The target is a protein containing a PEP-utilising enzyme mobile domain, from an unclassified cyanobacterium; the sequence shown may be just one domain of it.

Target sequence: MEGSILVMTQLGSTDGVEGPFILVVPYTDAGWAPLLARAKGLIAEVGGRLSHGAIIAREYGIPAVMDVTQATQRLHTGQWVRLDGQTGRVEVLDPPAP

The starting binder is a 94-residue minibinder: SEVYVPFRKYRPPDDEKTRRLRAVAESEELLQELRNARASGNLTAKSIMSIVRRLAREQGIKDIEVPVFKEGKNFLVNLSVDGRPKARLNITVQ

A model of the two together, with the target as the first chain:
């Protein structure tokens, strides 16, 4: 699955964010659930298949890749990524020049 | 779980939807609409998304996704169809 990413290092306002996104976060908990309901995918730095984020992503039916070391430092808002929840891989795609 | 870096260059195919979306992104009509929105104090992620979707619809592309991310004084705008990016804008407010 491919999409544009939104990187958030802590739970906060999404003013200035419109349209579909893959969420990139350091971790998830119950507070993230409303934002995850808007996301088309999840990338998290911390968490295994039994983590809160992986469970919520499964319930929402969105692909998730957990335990991605330093994801919020290595990925930047607006990048295009390919996400594979089965293999646990995240590829950064170079966007076309205008 | 792996982050696959190095960075891969992606080039969308040169198809009709890509050409139409690129034409929208480079159009004088879009530029004028953005200037009008800025002048009225309504240059927001939502208004940008609405303008771009409408112009794309006028070009026959009704299933467009237009994620918009405000970053400081800039807006990052991706024009995508079927979950694939076709064009990108960087709108700077000065």

At the outset, the site includes the target's G16–P20 loop and neighbouring strand residues such as S4, L6, G78 and W80. The binder's first few residues also reach target M66, V68 and G88–V92. Nothing here is measured in a lab: the structures are predicted, and each effect is judged by computation. Every round edits the working design, the best binder so far, and is compared with it.

Round 1. What does M49R, in the binder's third helix, do?

Result: It ranks about the same and is not kept. Methionine lies against target E18, and arginine adds a contact with G19. Despite the opposite charges, no salt bridge with E18 appears.

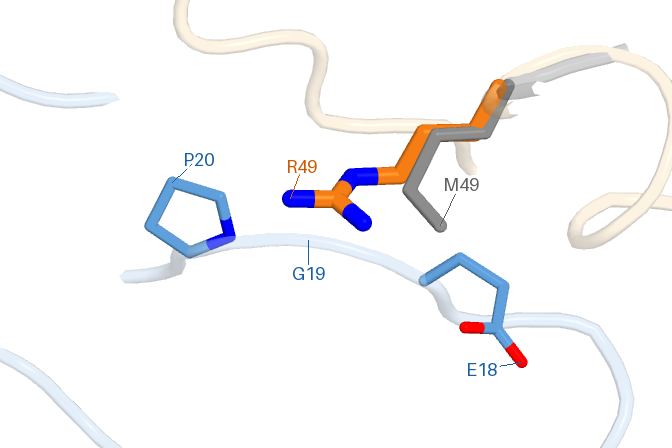
M49R beside target E18, G19 and P20, with the old side chain gray, the new one orange and target residues blue. Dashes in these pictures mark polar contacts in a single prediction; the description keeps to bonds found in a majority of the models.

Round 2. How do K46R in the third helix and E71Q in the second strand fare together?

Result: The pair ranks better and enters the working design. Lysine only rests against target E18, whereas arginine also forms a salt bridge with it. Glutamine, being uncharged, settles against target T77, which glutamate only grazed. Either edit could account for the gain.

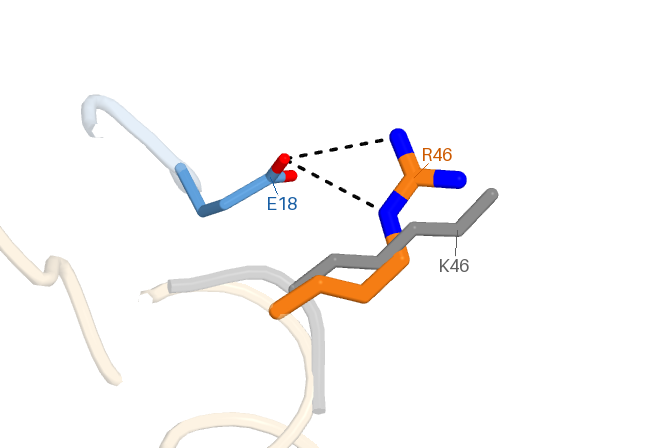
K46R with target E18.

Round 3. What follows from P67T in the second strand?

Result: It outperforms the working design in silico and is kept. Threonine retains proline's contact with target S4 and adds a hydrogen bond to the backbone of target P20. Binder L76 also meets target G78. Threonine suits strands and can donate hydrogen bonds, which proline cannot, so both shape and polarity may help.

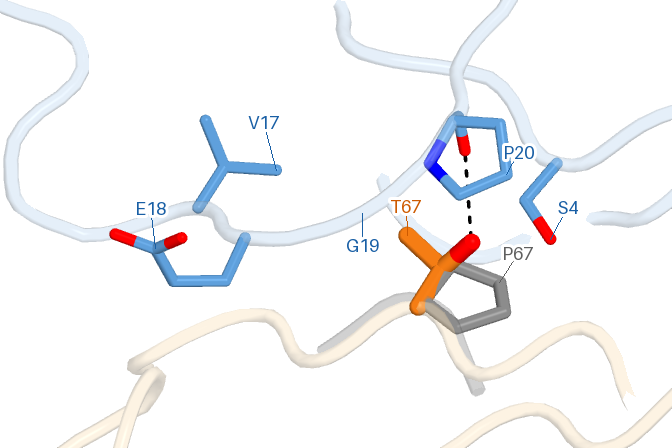
P67T with target S4 and V17–P20.

Round 4. How does the binder respond to S1V at its N-terminus?

Result: It ranks worse, so serine stays. Serine hydrogen-bonds to the backbone of target M66 and touches target V68, while valine finds no lasting contact. Without a polar side chain, the tip probably loses its hold.

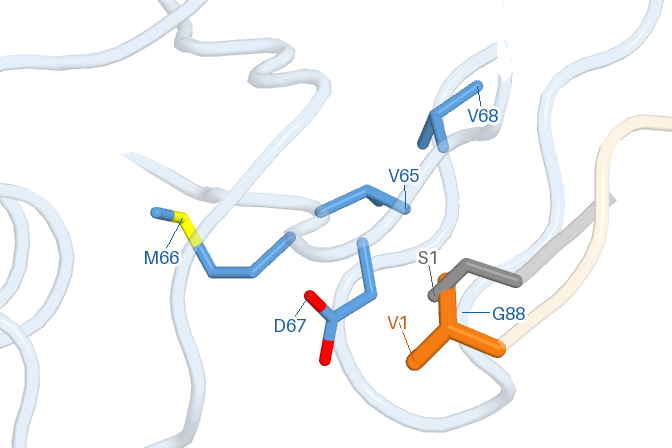
S1V with target V65–V68 and G88.

Round 5. What about P85I in the fourth strand?

Result: This edit ranks better and is carried forward. Isoleucine keeps proline's contact with target W80 and reaches target P95. Binder S80 replaces binder N78 against the tryptophan, and binder E26 and L89 meet target P98. The gain could come from these contacts or from a residue better suited to a strand.

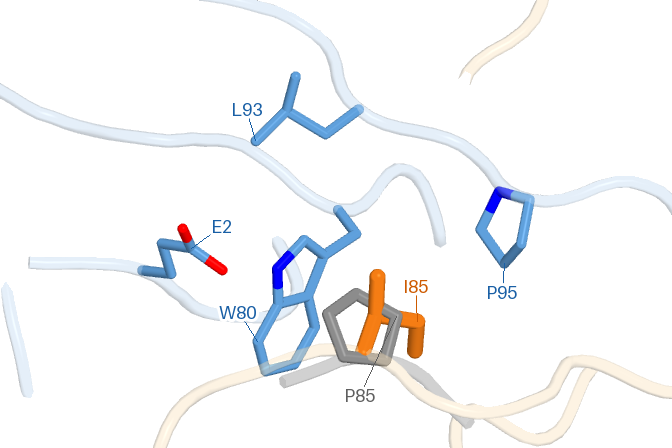
P85I with target E2, W80, L93 and P95.

Round 6. Back at the N-terminus, what does S1N do?

Result: The ranking holds level, and serine remains. Asparagine preserves the hydrogen bond to the target M66 backbone and the contacts with target V68 and G88, adding V65. Together with valine's result, this suggests that polarity matters here in this pose.

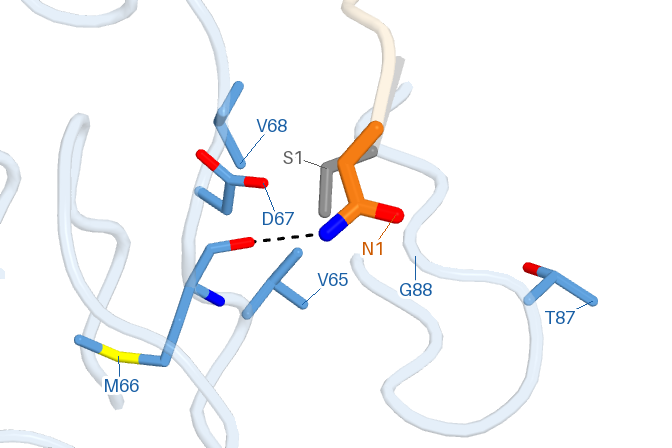
S1N with target V65–V68, T87 and G88.

Round 7. What is the effect of F69A in the second strand?

Result: It underperforms in silico and is dropped. Phenylalanine nestles among target S4, I5, L6, V17, T77 and G78. Alanine only skims G16, V17 and T77, and binder T67 loses its bond to the target P20 backbone. A methyl group is probably too small for this partly hydrophobic pocket.

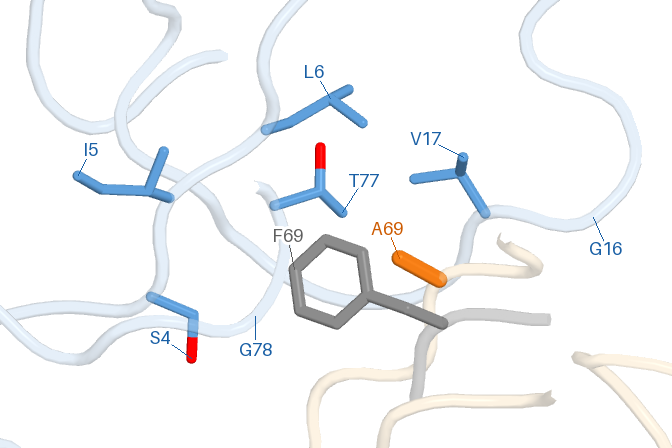
F69A with target S4–L6, G16, V17, T77 and G78.

Round 8. How does L76Y in the third strand compare?

Result: Tyrosine ranks worse, so leucine is retained. Leucine sits against target G78, whereas tyrosine has no stable partner on the target. Binder V3 also loses a hydrogen bond involving target R74. Glycine allows a close approach, and the rigid ring may fit that space less well.

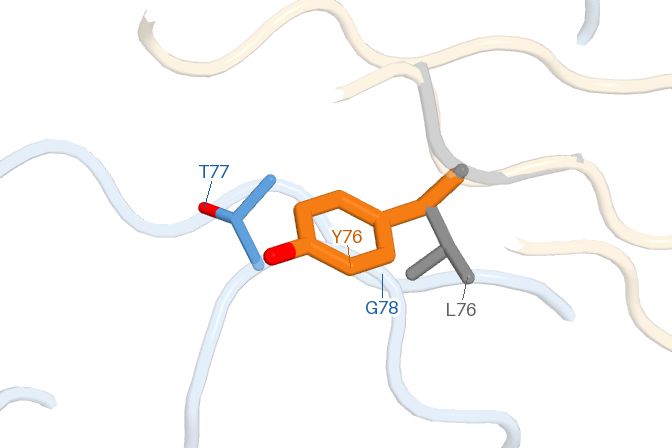
L76Y with target T77 and G78.

Round 9. What happens with P6D in the first strand?

Result: The edit ranks better and joins the working design. Proline touches target E91, but aspartate makes no persistent contact. Binder S1 and E2 give up their hydrogen bonds to target M66, G88 and V90, while binder R8 meets target P98 and binder Y10 meets target D94 and P95. The segment apparently shifts toward the target's C-terminal tail, so the benefit is probably indirect.

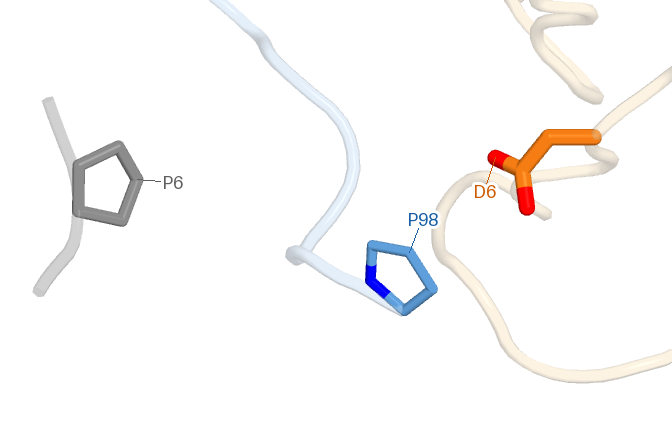
P6D near target P98, with the old binder overlaid on the new pose.

Round 10. What does R8Q, further along that strand, do?

Result: It ranks about equally and is set aside. Arginine rests on target P98, while glutamine just brushes P95 and P96. That arginine contact seems dispensable.

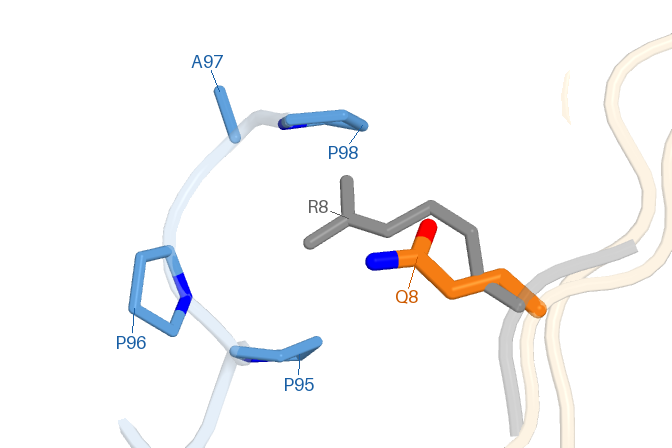
R8Q with target P95–P98.

Round 11. And Y4E, in the same strand?

Result: The ranking is essentially unchanged, and tyrosine stays. Neither side chain holds a contact with the target in this pose, which may explain why an aromatic ring can be exchanged for a negative charge.

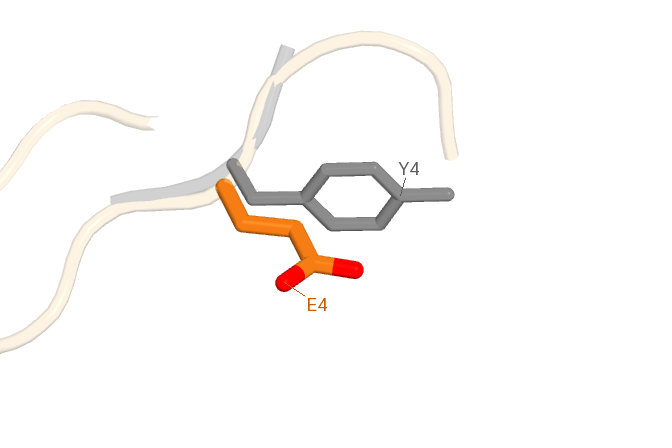
Y4E, with no target residue near enough to draw.

Round 12. How does R8Q fare alongside T92I in the fourth strand?

Result: The pair ties with the working design, and neither edit is kept. Q8 trades arginine's contact with target P98 for one with P95. Position 92 has no regular target partner as either threonine or isoleucine, so the added hydrophobic surface has little to meet.

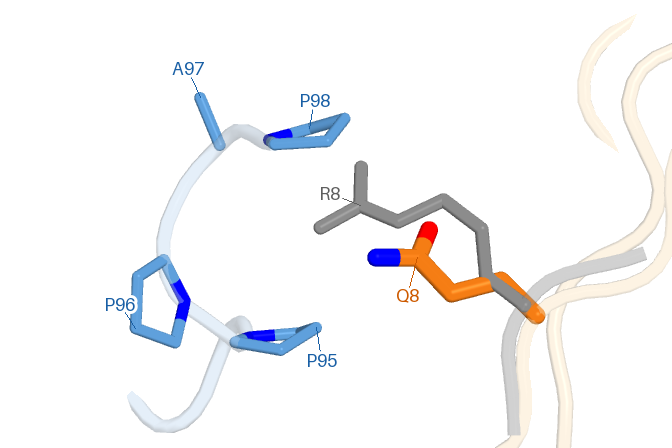
R8Q with target P95–P98.

Round 13. What comes of T67N in the second strand?

Result: Asparagine ranks worse and is discarded. It keeps the hydrogen bond to the target P20 backbone and even adds one to target S4. However, it lacks the contact threonine now makes with target G19, and binder F69 loses touch with target L6. Hydrogen bonding alone therefore seems insufficient, and threonine's compact, branched shape may seat the strand better.

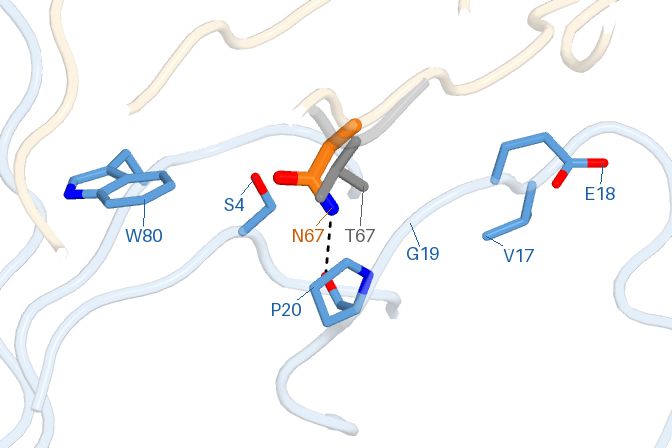
T67N with target S4, V17–P20 and W80.

Round 14. What does I85V do in the fourth strand?

Result: It ranks on a par with isoleucine, which stays. Valine loses the contact with target W80, but binder Y10 and N78 move against that ring, and binder K86 forms a salt bridge with target E2. These may compensate, or the strand preference shared by valine and isoleucine may matter more than direct contact.

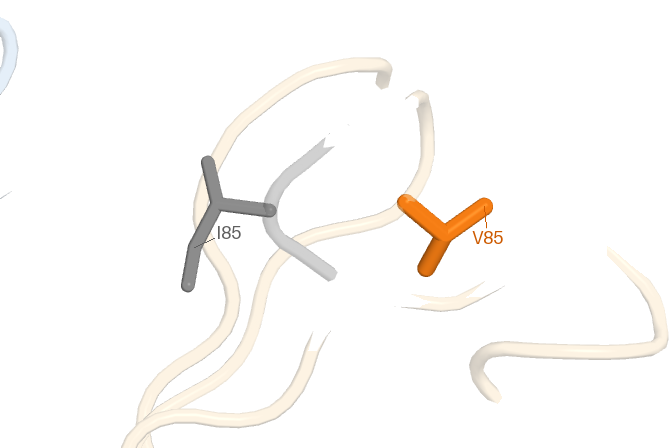
I85V, with the old binder overlaid on the new pose and no target residue near enough to draw.

Round 15. How do R38L in the second helix, M49R in the third helix and S80A in the third strand fare together?

Result: The trio outperforms the working design in silico, and all three are kept. Position 38 makes no sustained target contact before or after. R49 again adds target G19 to the E18 contact, and alanine, like serine, lies against target W80. A methyl group may suit that ring better than a hydroxyl, but the contacts do not single out a cause, and M49R alone made no difference earlier.

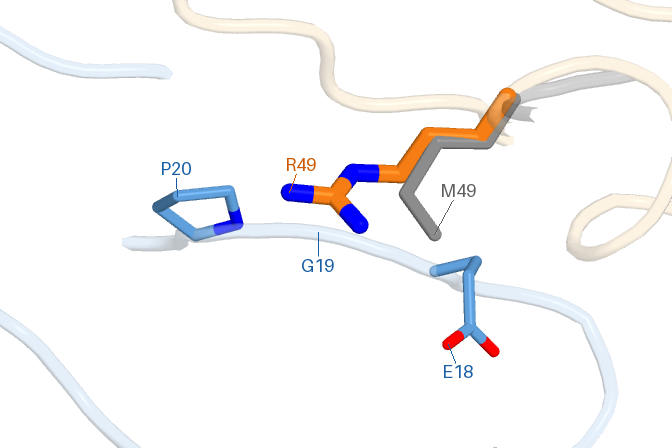
M49R with target E18, G19 and P20.

Round 16. What do R49I in the third helix and F69L in the second strand do together?

Result: They rank far worse, and both are dropped. I49 keeps target E18 but loses G19. L69 still touches target V17 and T77, but no longer reaches S4, I5, L6 or G78. Given the F69A result, an underfilled pocket is a likely contributor, though the two effects cannot be separated.

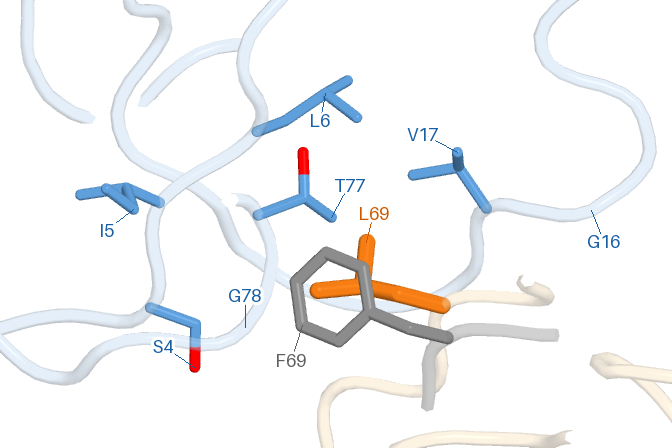
F69L with target S4–L6, G16, V17, T77 and G78.

Round 17. How does T67N fare in the current working design?

Result: It again underperforms in silico, so threonine remains. Asparagine hydrogen-bonds to target S4 and the P20 backbone, yet the G19 contact disappears and binder F69 again parts from target L6. Binder R8 and Y10 also lose target P98 and P95, respectively. The repeat supports the idea that shape matters here.

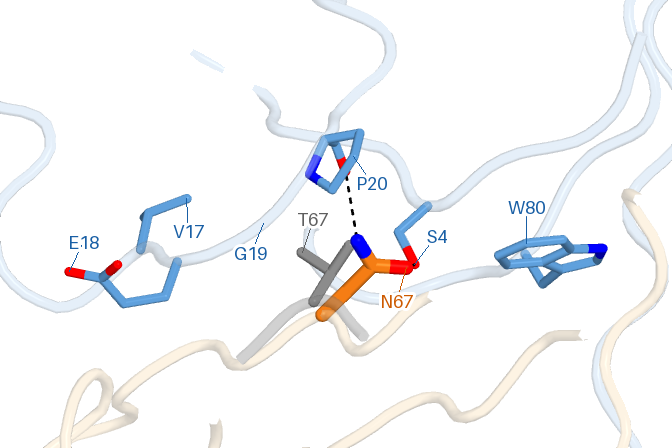
T67N with target S4, V17–P20 and W80.

The best design overall comes from round 15 and carries P6D, R38L, K46R, M49R, P67T, E71Q, S80A and P85I. It ranks far better than the start, and its interface is predicted with confidence.

Final sequence: SEVYVDFRKYRPPDDEKTRRLRAVAESEELLQELRNALASGNLTARSIRSIVRRLAREQGIKDIEVTVFKQGKNFLVNLAVDGRIKARLNITVQ

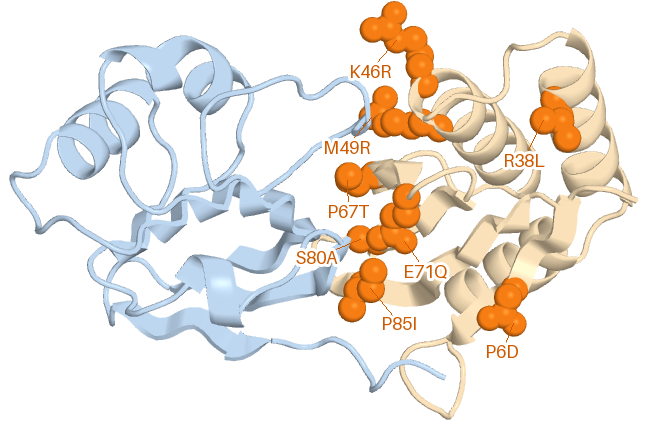
The final complex, with the target pale blue, the binder pale orange and side chains that differ from the start shown as orange spheres.

For this target, the predictions favor a binder strand running along the G16–P20 loop, with binder V68 and K70 making backbone hydrogen bonds to target E18 and G16. On that strand they favor phenylalanine at 69, filling the pocket by target L6 and V17, and threonine at 67, whose shape and hydrogen bonding suit the space by target S4 and P20. Leucine at 76 is preferred over tyrosine against target G78.

Around this core, the modelled interface pairs binder R46 with target E18 and binder E65 with target K40, while binder N78 and R88 hydrogen-bond to the target G78 backbone. Binder A80 and I85 offer nonpolar surfaces to target W80, with valine about as good at 85. The individual contributions of R46 and A80 are unresolved, and positions 65, 78 and 88 are untested. Near the N-terminus, the predictions favor aspartate over proline at 6, with binder Y10 against target L93–P95, and they tolerate the changes tried at 4 and 8.

The predictions argue against shrinking the side chain at 69, enlarging 76 to tyrosine, and exchanging threonine at 67 for asparagine, even though that adds a hydrogen bond.